Mutating a minibinder against a Streptomyces anti-sigma factor antagonist

Target sequence: MSENHGRPAAEPIERVVAGTTIVAPRGELDLLTAPVLSRRLDALTAGAFPDLVLDLRGVSFIDCSGLRVLCRARRLALSRGGRLRLITRSPGLLRILHHTRLAGVFELLPRLPAELDAAAVSPVAGRRTRSPDSAP

Starting binder sequence: MEEILEEALEIARKAKNRKERAELAKEYLEKKGIEKDEEKFKEFFKILIEKFKKKVKDEDDEAILEFLEYALKEGELGYNEISFVFEKLQ

Here is the predicted structure of the unmutated complex.
Amino acid sequence: MSENHGRPAAEPIERVVAGTTIVAPRGELDLLTAPVLSRRLDALTAGAFPDLVLDLRGVSFIDCSGLRVLCRARRLALSRGGRLRLITRSPGLLRILHHTRLAGVFELLPRLPAELDAAAVSPVAGRRTRSPDSAP
Amino acid sequence: MEEILEEALEIARKAKNRKERAELAKEYLEKKGIEKDEEKFKEFFKILIEKFKKKVKDEDDEAILEFLEYALKEGELGYNEISFVFEKLQ
């Protein structure tokens, strides 16, 4: 018989495209899953100038634990000179943002920008290169 | 109603995780007949929000407080919110 602890939360999909880190949680972003996501986002915003995209299109539900994770990630990214973008068209999330102090605070996009969407997980992840000398 | 909240909080201290905390609070409030009584449910949440207000420390907490107050006004609060606030009160 399975030794699983019931139904684990779906893991976020992470990928890097042209220096932008895209994190795509799936399912619920709630009291159970928020701590795991928060730890990952803390790590992704620990350096200078983090460039982070949270793709929330696969998120079916968000509660106040999830909302706090979004707020924290934005605050940390900005405090380090970086950027946080949210990808969502969810009417529920948009309503929450409009009825809190968060209206207009998040950079909201309905879809990934084309330059981020065309790149699936890059196969270059298995090859490390130094800065190329091809820059002008 | 404050006594009921304090007892629910004590029961919730036994929870091993956030989901169990929500489930224990739900079971207790169902037992007390509060969940089905909209006025009592709202009164419970109002007291819960007042206690959360005392724990607000930063702008992220302020945004959550505004969410809780909005959701109370619209009747959209649930046990995930109770569990979240109980964790902050511990």

The target was an anti-sigma factor antagonist from Streptomyces, and the 90-residue binder met it mainly through binder helices 4 and 5. The site had a nonpolar middle formed by target C64, L67, I96 and L102. Around it lay the target's positively charged R68, R75 and R101, its acidic D63 and a loop carrying L31 and L32. All structures and outcomes here came from computational prediction, and real binding may differ.

Each variant was made from the best design so far, called the incumbent, and compared with it.

1. D60K was predicted to be strongly deleterious. In helix 4 of the binder, D60 had rested against target C71 and formed a salt bridge with R75. The lysine variant could not be placed reliably on the target, so its contacts were unknown, but a positive charge facing an arginine-rich helix was a plausible source of repulsion.

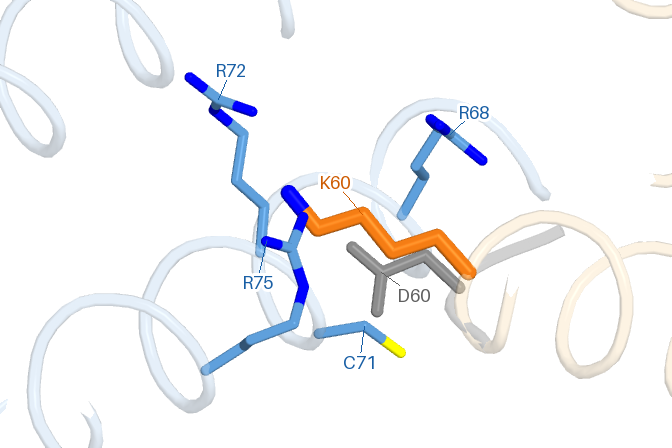
D60K laid onto the earlier design's pose, with the old side chain in gray, the new one in orange and target R68, C71, R72 and R75 in blue. Dashes in these pictures mark polar contacts in a single prediction; the discussion ignores those that don't recur across predictions.

2. F84Y improved predicted binding and was carried forward. The phenylalanine in binder helix 5 had lain against target C64 and R68, whereas the tyrosine lay against C64 and S65. Tyrosine keeps the aromatic ring and adds a hydroxyl, which may have suited this partly polar surface, although no new hydrogen bond appeared.

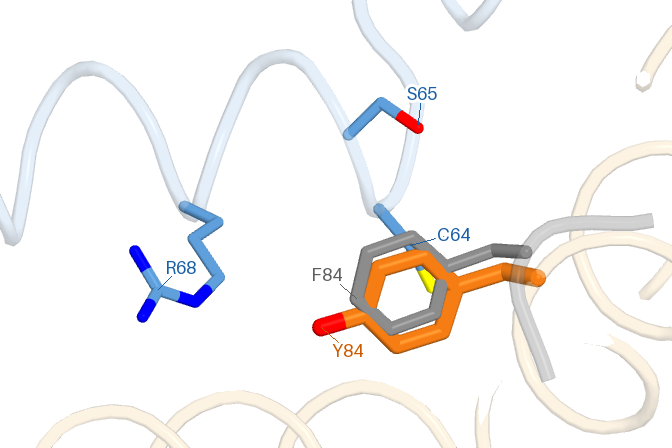
F84Y beside target C64, S65 and R68.

3. D60E was inferior to the new incumbent by the score. Glutamate preserved the contact with target C71 and the salt bridge to R75, while also reaching R72 and pairing with R68. These added contacts did not explain the decline. One possibility is that the longer, more flexible side chain was costlier to hold in place.

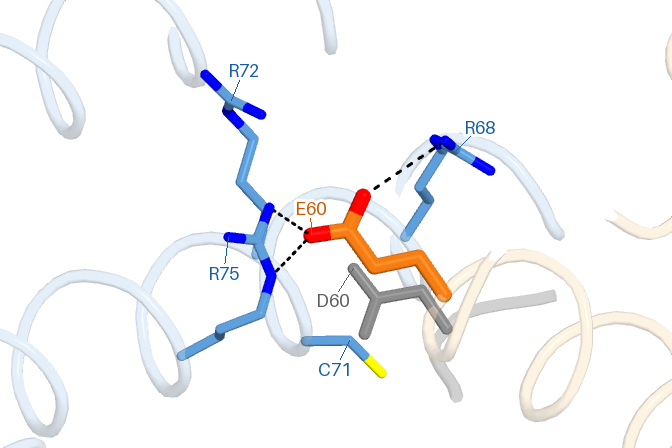
D60E with target R68, C71, R72 and R75.

4. E62I was predicted to be harmful. The glutamate in binder helix 4 had formed a salt bridge with target R101, while isoleucine found no lasting partner. Elsewhere, binder D58 gained a salt bridge to target R68 and binder D60 met target R72, but these apparently did not make up for the lost charge pair.

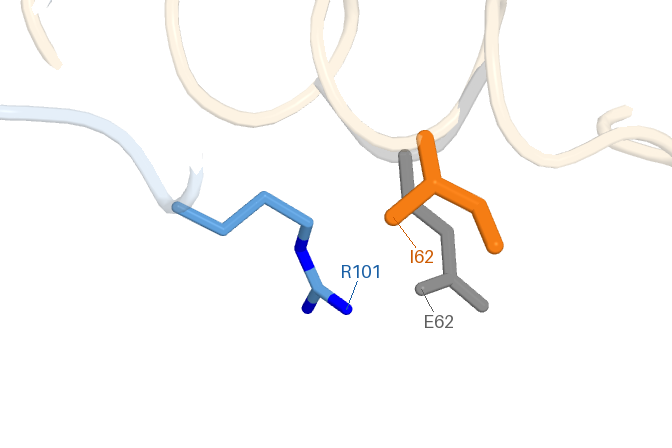
E62I and target R101.

5. E66L was predicted to be beneficial and joined F84Y in the incumbent. This helix 4 glutamate had contacted target T100 and R101 and made a hydrogen bond to the R101 backbone. Leucine gave up the bond but kept both neighbours. It may have covered the same patch without the cost of stripping water from a charged group.

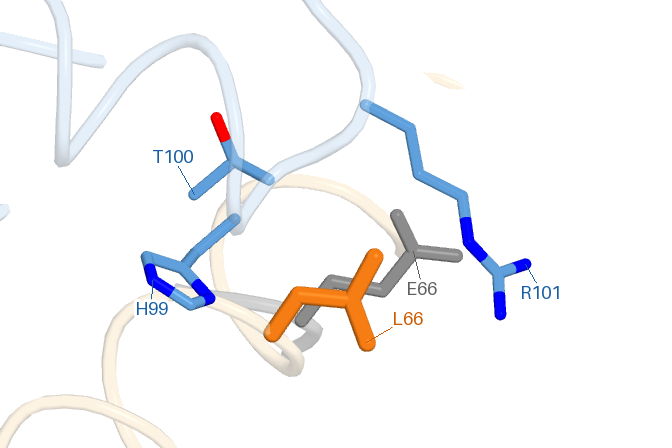
E66L next to target H99, T100 and R101.

6. With F67L, predicted binding was reduced. From binder helix 4, the phenylalanine had spanned target D63, C64, L67, I96 and T100, and leucine no longer reached D63 or T100. Binder I64 also lost target R68, though binder R18 gained a hydrogen bond to target S65. The smaller side chain probably filled the middle of the site less well.

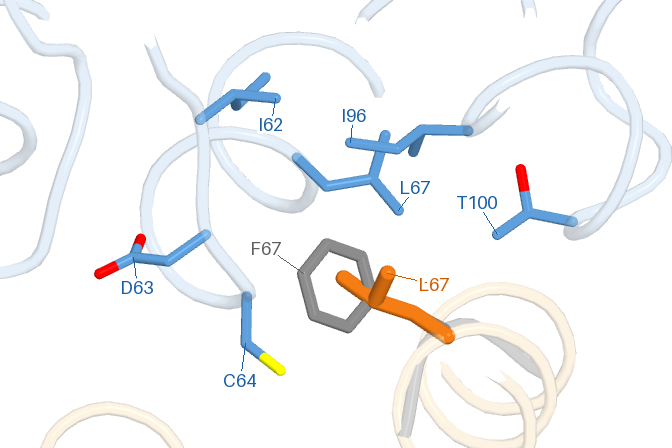
F67L among target D63, C64, L67, I96 and T100.

7. L66T was far inferior by the score. The binder's leucine had lain across target T100 and R101, but threonine reached only T100, and a new hydrogen bond from binder Y84 to target R68 did not rescue it. Threonine is short and branches next to the backbone, so it may have weakened both the packing and the helix.

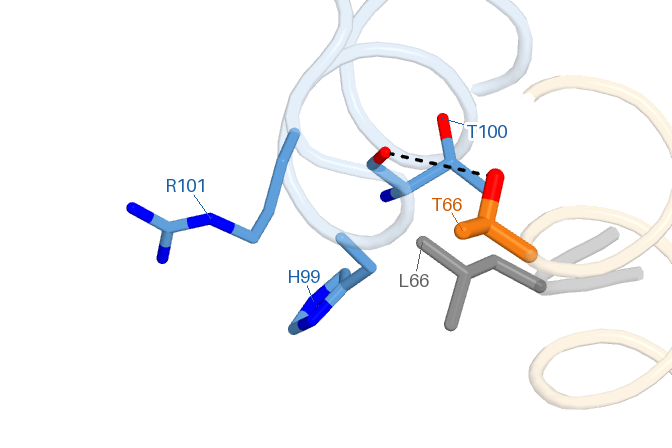
L66T with target H99, T100 and R101.

8. L68Q was predicted to be very harmful. Binder L68, in helix 4, had made no consistent contact with the target, and glutamine only grazed target C64. The interface therefore offered little explanation. The leucine may have supported the binder's own hydrophobic core, where a polar amide would fit poorly.

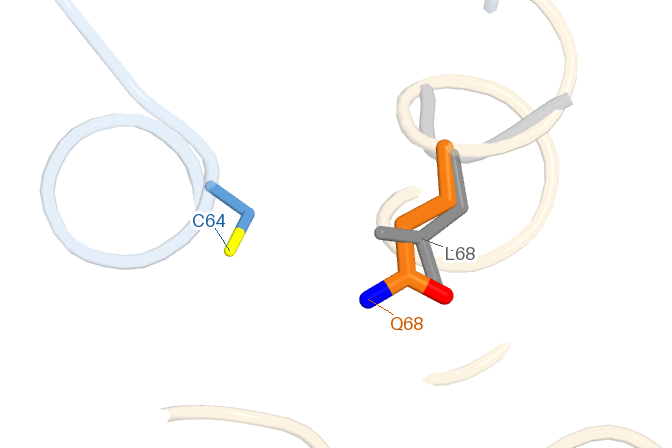
L68Q near target C64.

9. Y84V sharply reduced predicted binding. In this incumbent the tyrosine touched target C64, S65 and R68, and valine kept only C64 and R68. Packing was also lost between binder D60 and target R68, and between binder N80 and target D63. This suggested that a large ring at position 84 helped seat the wider interface.

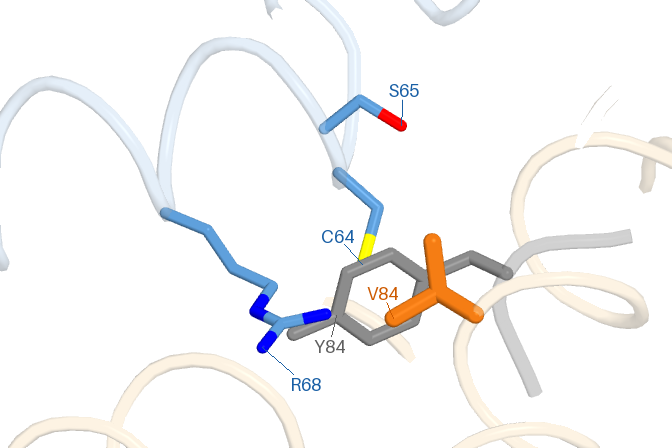
Y84V alongside target C64, S65 and R68.

10. I64F was predicted to be highly deleterious. The isoleucine in binder helix 4 had nestled against target C64, L67 and R68. With phenylalanine, the prediction settled on no trustworthy arrangement of the complex. The ring may have been too bulky for this spot, though there were no reliable contacts to confirm it.

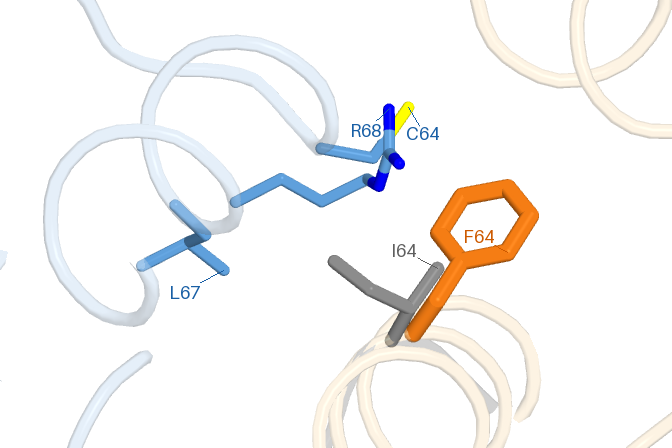
I64F with target C64, L67 and R68.

11. N80F was predicted to be neutral and was not kept. In binder helix 5, asparagine had touched target L31 and hydrogen-bonded to D63, whereas phenylalanine lay along target D30, L31 and L32. Binder R18 gained a hydrogen bond to the target's L31 backbone, while binder D60 and E81 lost their packing with target R68 and C64, respectively. Gains and losses may have roughly cancelled.

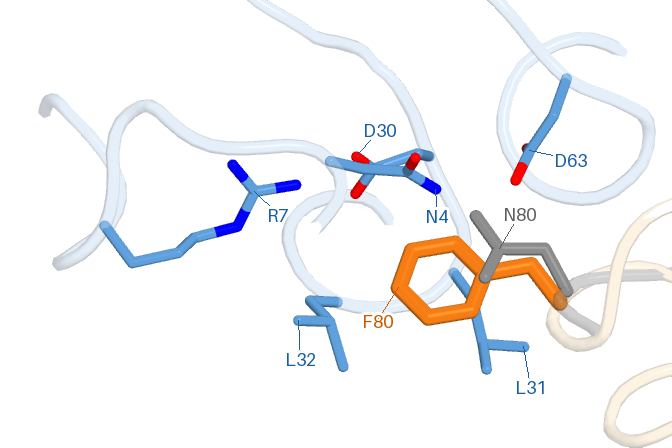
N80F beside target D30, L31, L32 and D63.

12. K19S left predicted binding essentially unchanged, and the incumbent stood. The lysine in binder helix 2 had leaned on target L32, while serine only brushed L31 and L32. Binder Y84 also picked up a hydrogen bond to target R68. The long side chain at position 19 seemed to contribute little.

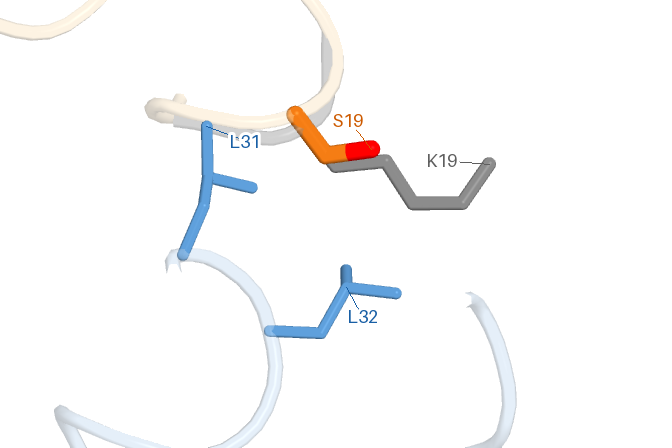
K19S near target L31 and L32.

13. A71K was superior by the score and entered the incumbent alongside E66L/F84Y. The alanine in binder helix 4 had had no stable contact with the target. Lysine reached target I96, and binder Y70 now met I96 as well. No salt bridge appeared, so the benefit plausibly came from the hydrocarbon stem of lysine, which can pack against a nonpolar neighbour.

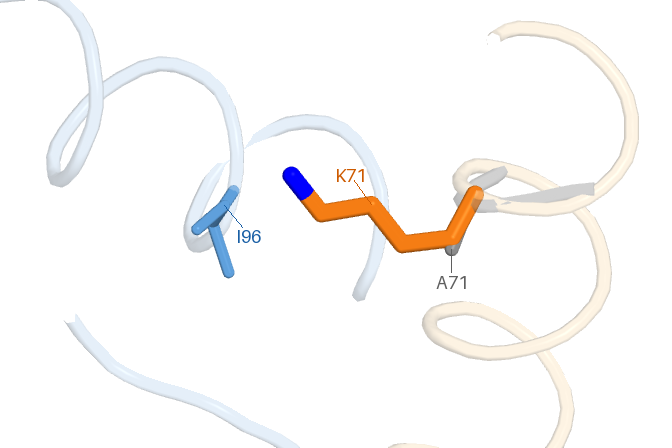
A71K and target I96.

14. Y70A was predicted to be deleterious. The helix 4 tyrosine had covered target I96 and H99, and alanine retained only H99. Binder K71 lost its hold on target I96 too, suggesting that the neighbouring binder side chains covered this patch cooperatively.

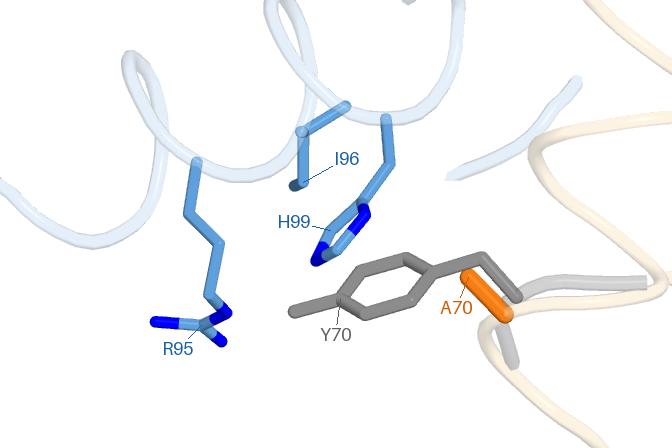
Y70A with target R95, I96 and H99.

15. E81Y greatly reduced predicted binding. The glutamate in binder helix 5 had sat near target D63, a seemingly unfavorable pairing of negative charges. Tyrosine removed that pairing and touched target D63 and C64, but binder K71 lost target I96. The local contacts did not account for so large a drop, though the bulky ring may have shifted the binder.

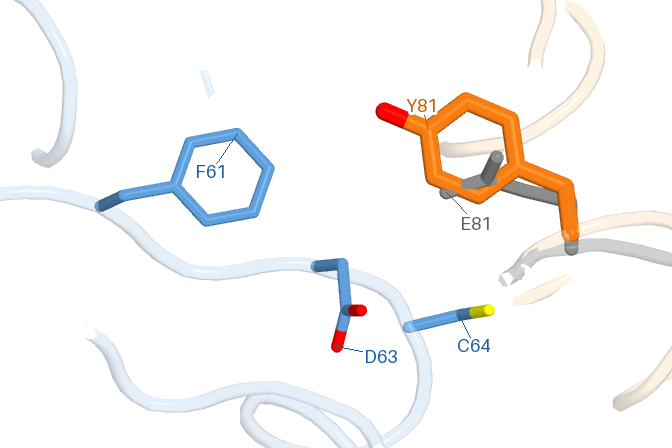
E81Y next to target F61, D63 and C64.

16. I64F, tried again with A71K now present, was far inferior by the score. This time the complex could be modelled, and phenylalanine touched only target C64, losing the isoleucine's contacts with L67 and R68. That a larger side chain reached less of the target supported the idea of a shape mismatch.

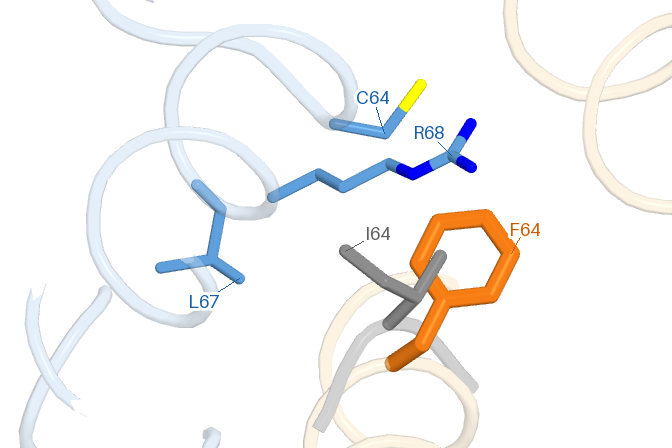
I64F in the A71K background, with target C64, L67 and R68.

17. N80L was predicted to be harmful. Leucine kept target L31 and added D30, but could not make the asparagine's hydrogen bond to D63. Binder R18 gained a hydrogen bond to the backbone of target L31, and binder Y84 also reached that residue. Phenylalanine had lost the D63 bond without penalty in an earlier incumbent, so perhaps its broader contact with the loop compensated better.

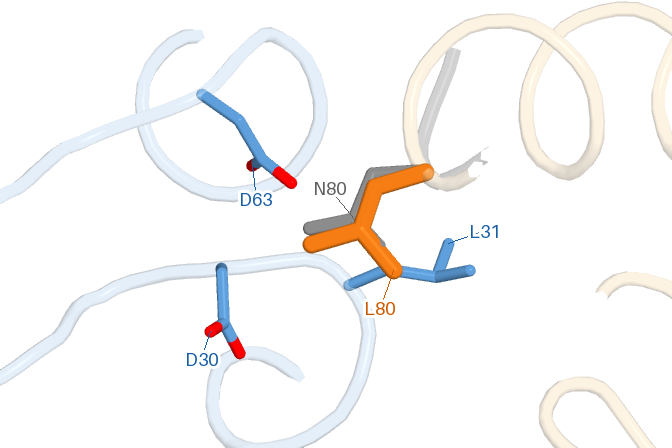
N80L beside target D30, L31 and D63.

18. With D60W, predicted binding was much reduced. Tryptophan still touched target C71 but lost the salt bridge to R75 and the contact with R68. Binder I64 also parted from target R68, although binder Y84 gained it and binder R18 hydrogen-bonded to target S65. Together with the lysine and glutamate variants, this pointed to a need for both negative charge and small size.

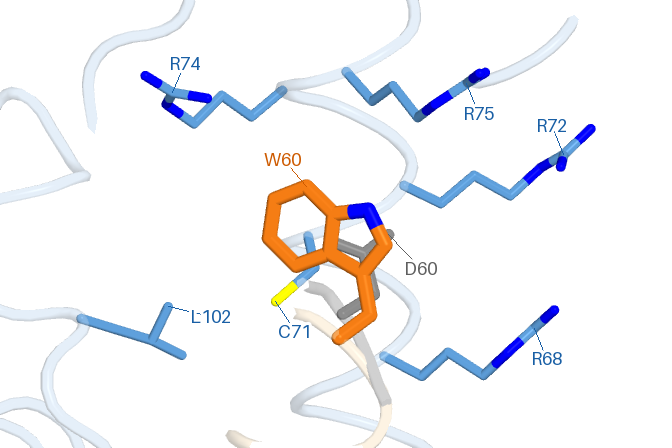
D60W among target R68, C71, R72 and R75.

19. E59K was predicted to be harmless, but brought no gain and was not adopted. The glutamate in binder helix 4 had formed a salt bridge with target R75, and lysine made no persistent contact. Unlike the charge reversal at position 60, this one may have been tolerated because the lysine could point away while binder D60 still paired with target R75.

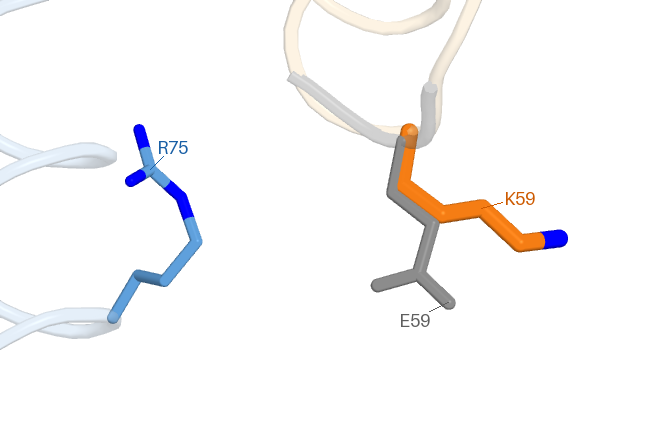
E59K and target R75.

The best design was E66L/A71K/F84Y. It was far superior to the starting binder by the score, and its interface was predicted with confidence.

Final binder sequence: MEEILEEALEIARKAKNRKERAELAKEYLEKKGIEKDEEKFKEFFKILIEKFKKKVKDEDDEAILLFLEYKLKEGELGYNEISYVFEKLQ

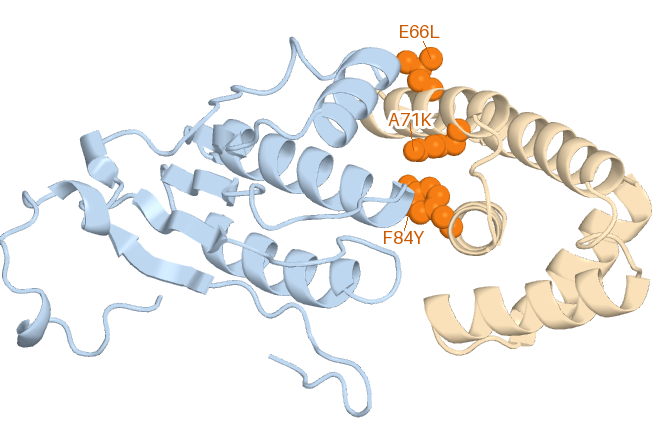
The whole final complex, with the target in pale blue, the binder in pale orange and the E66L/A71K/F84Y side chains as orange spheres.

Against this target, the predictions favored a closely fitted nonpolar centre. Binder I64 and F67 covered target C64 and L67, and both outperformed their replacements, a larger one at 64 and a smaller one at 67. Beside them, the preferred binder residues were tyrosine at 84 over target C64 and S65, leucine at 66 against target T100 and R101, and Y70 with K71 over target I96.

Among the polar positions, the predictions most clearly favored a short acid at binder position 60, facing target R75. Binder E62 and E81 were also worth keeping over the bulkier or greasier alternatives tried, although the final contacts did not show why. Binder position 80 accepted either an asparagine bonded to target D63 or a phenylalanine along the nearby loop, and positions 19 and 59 tolerated the mutations tested.

The binder changes that the predictions argued against were a longer, bulkier or positive residue at 60, a ring at 64 or 81, smaller side chains at 66, 67, 70 or 84, leucine at 80, and a polar replacement for L68, which mattered even without a direct hold on the target.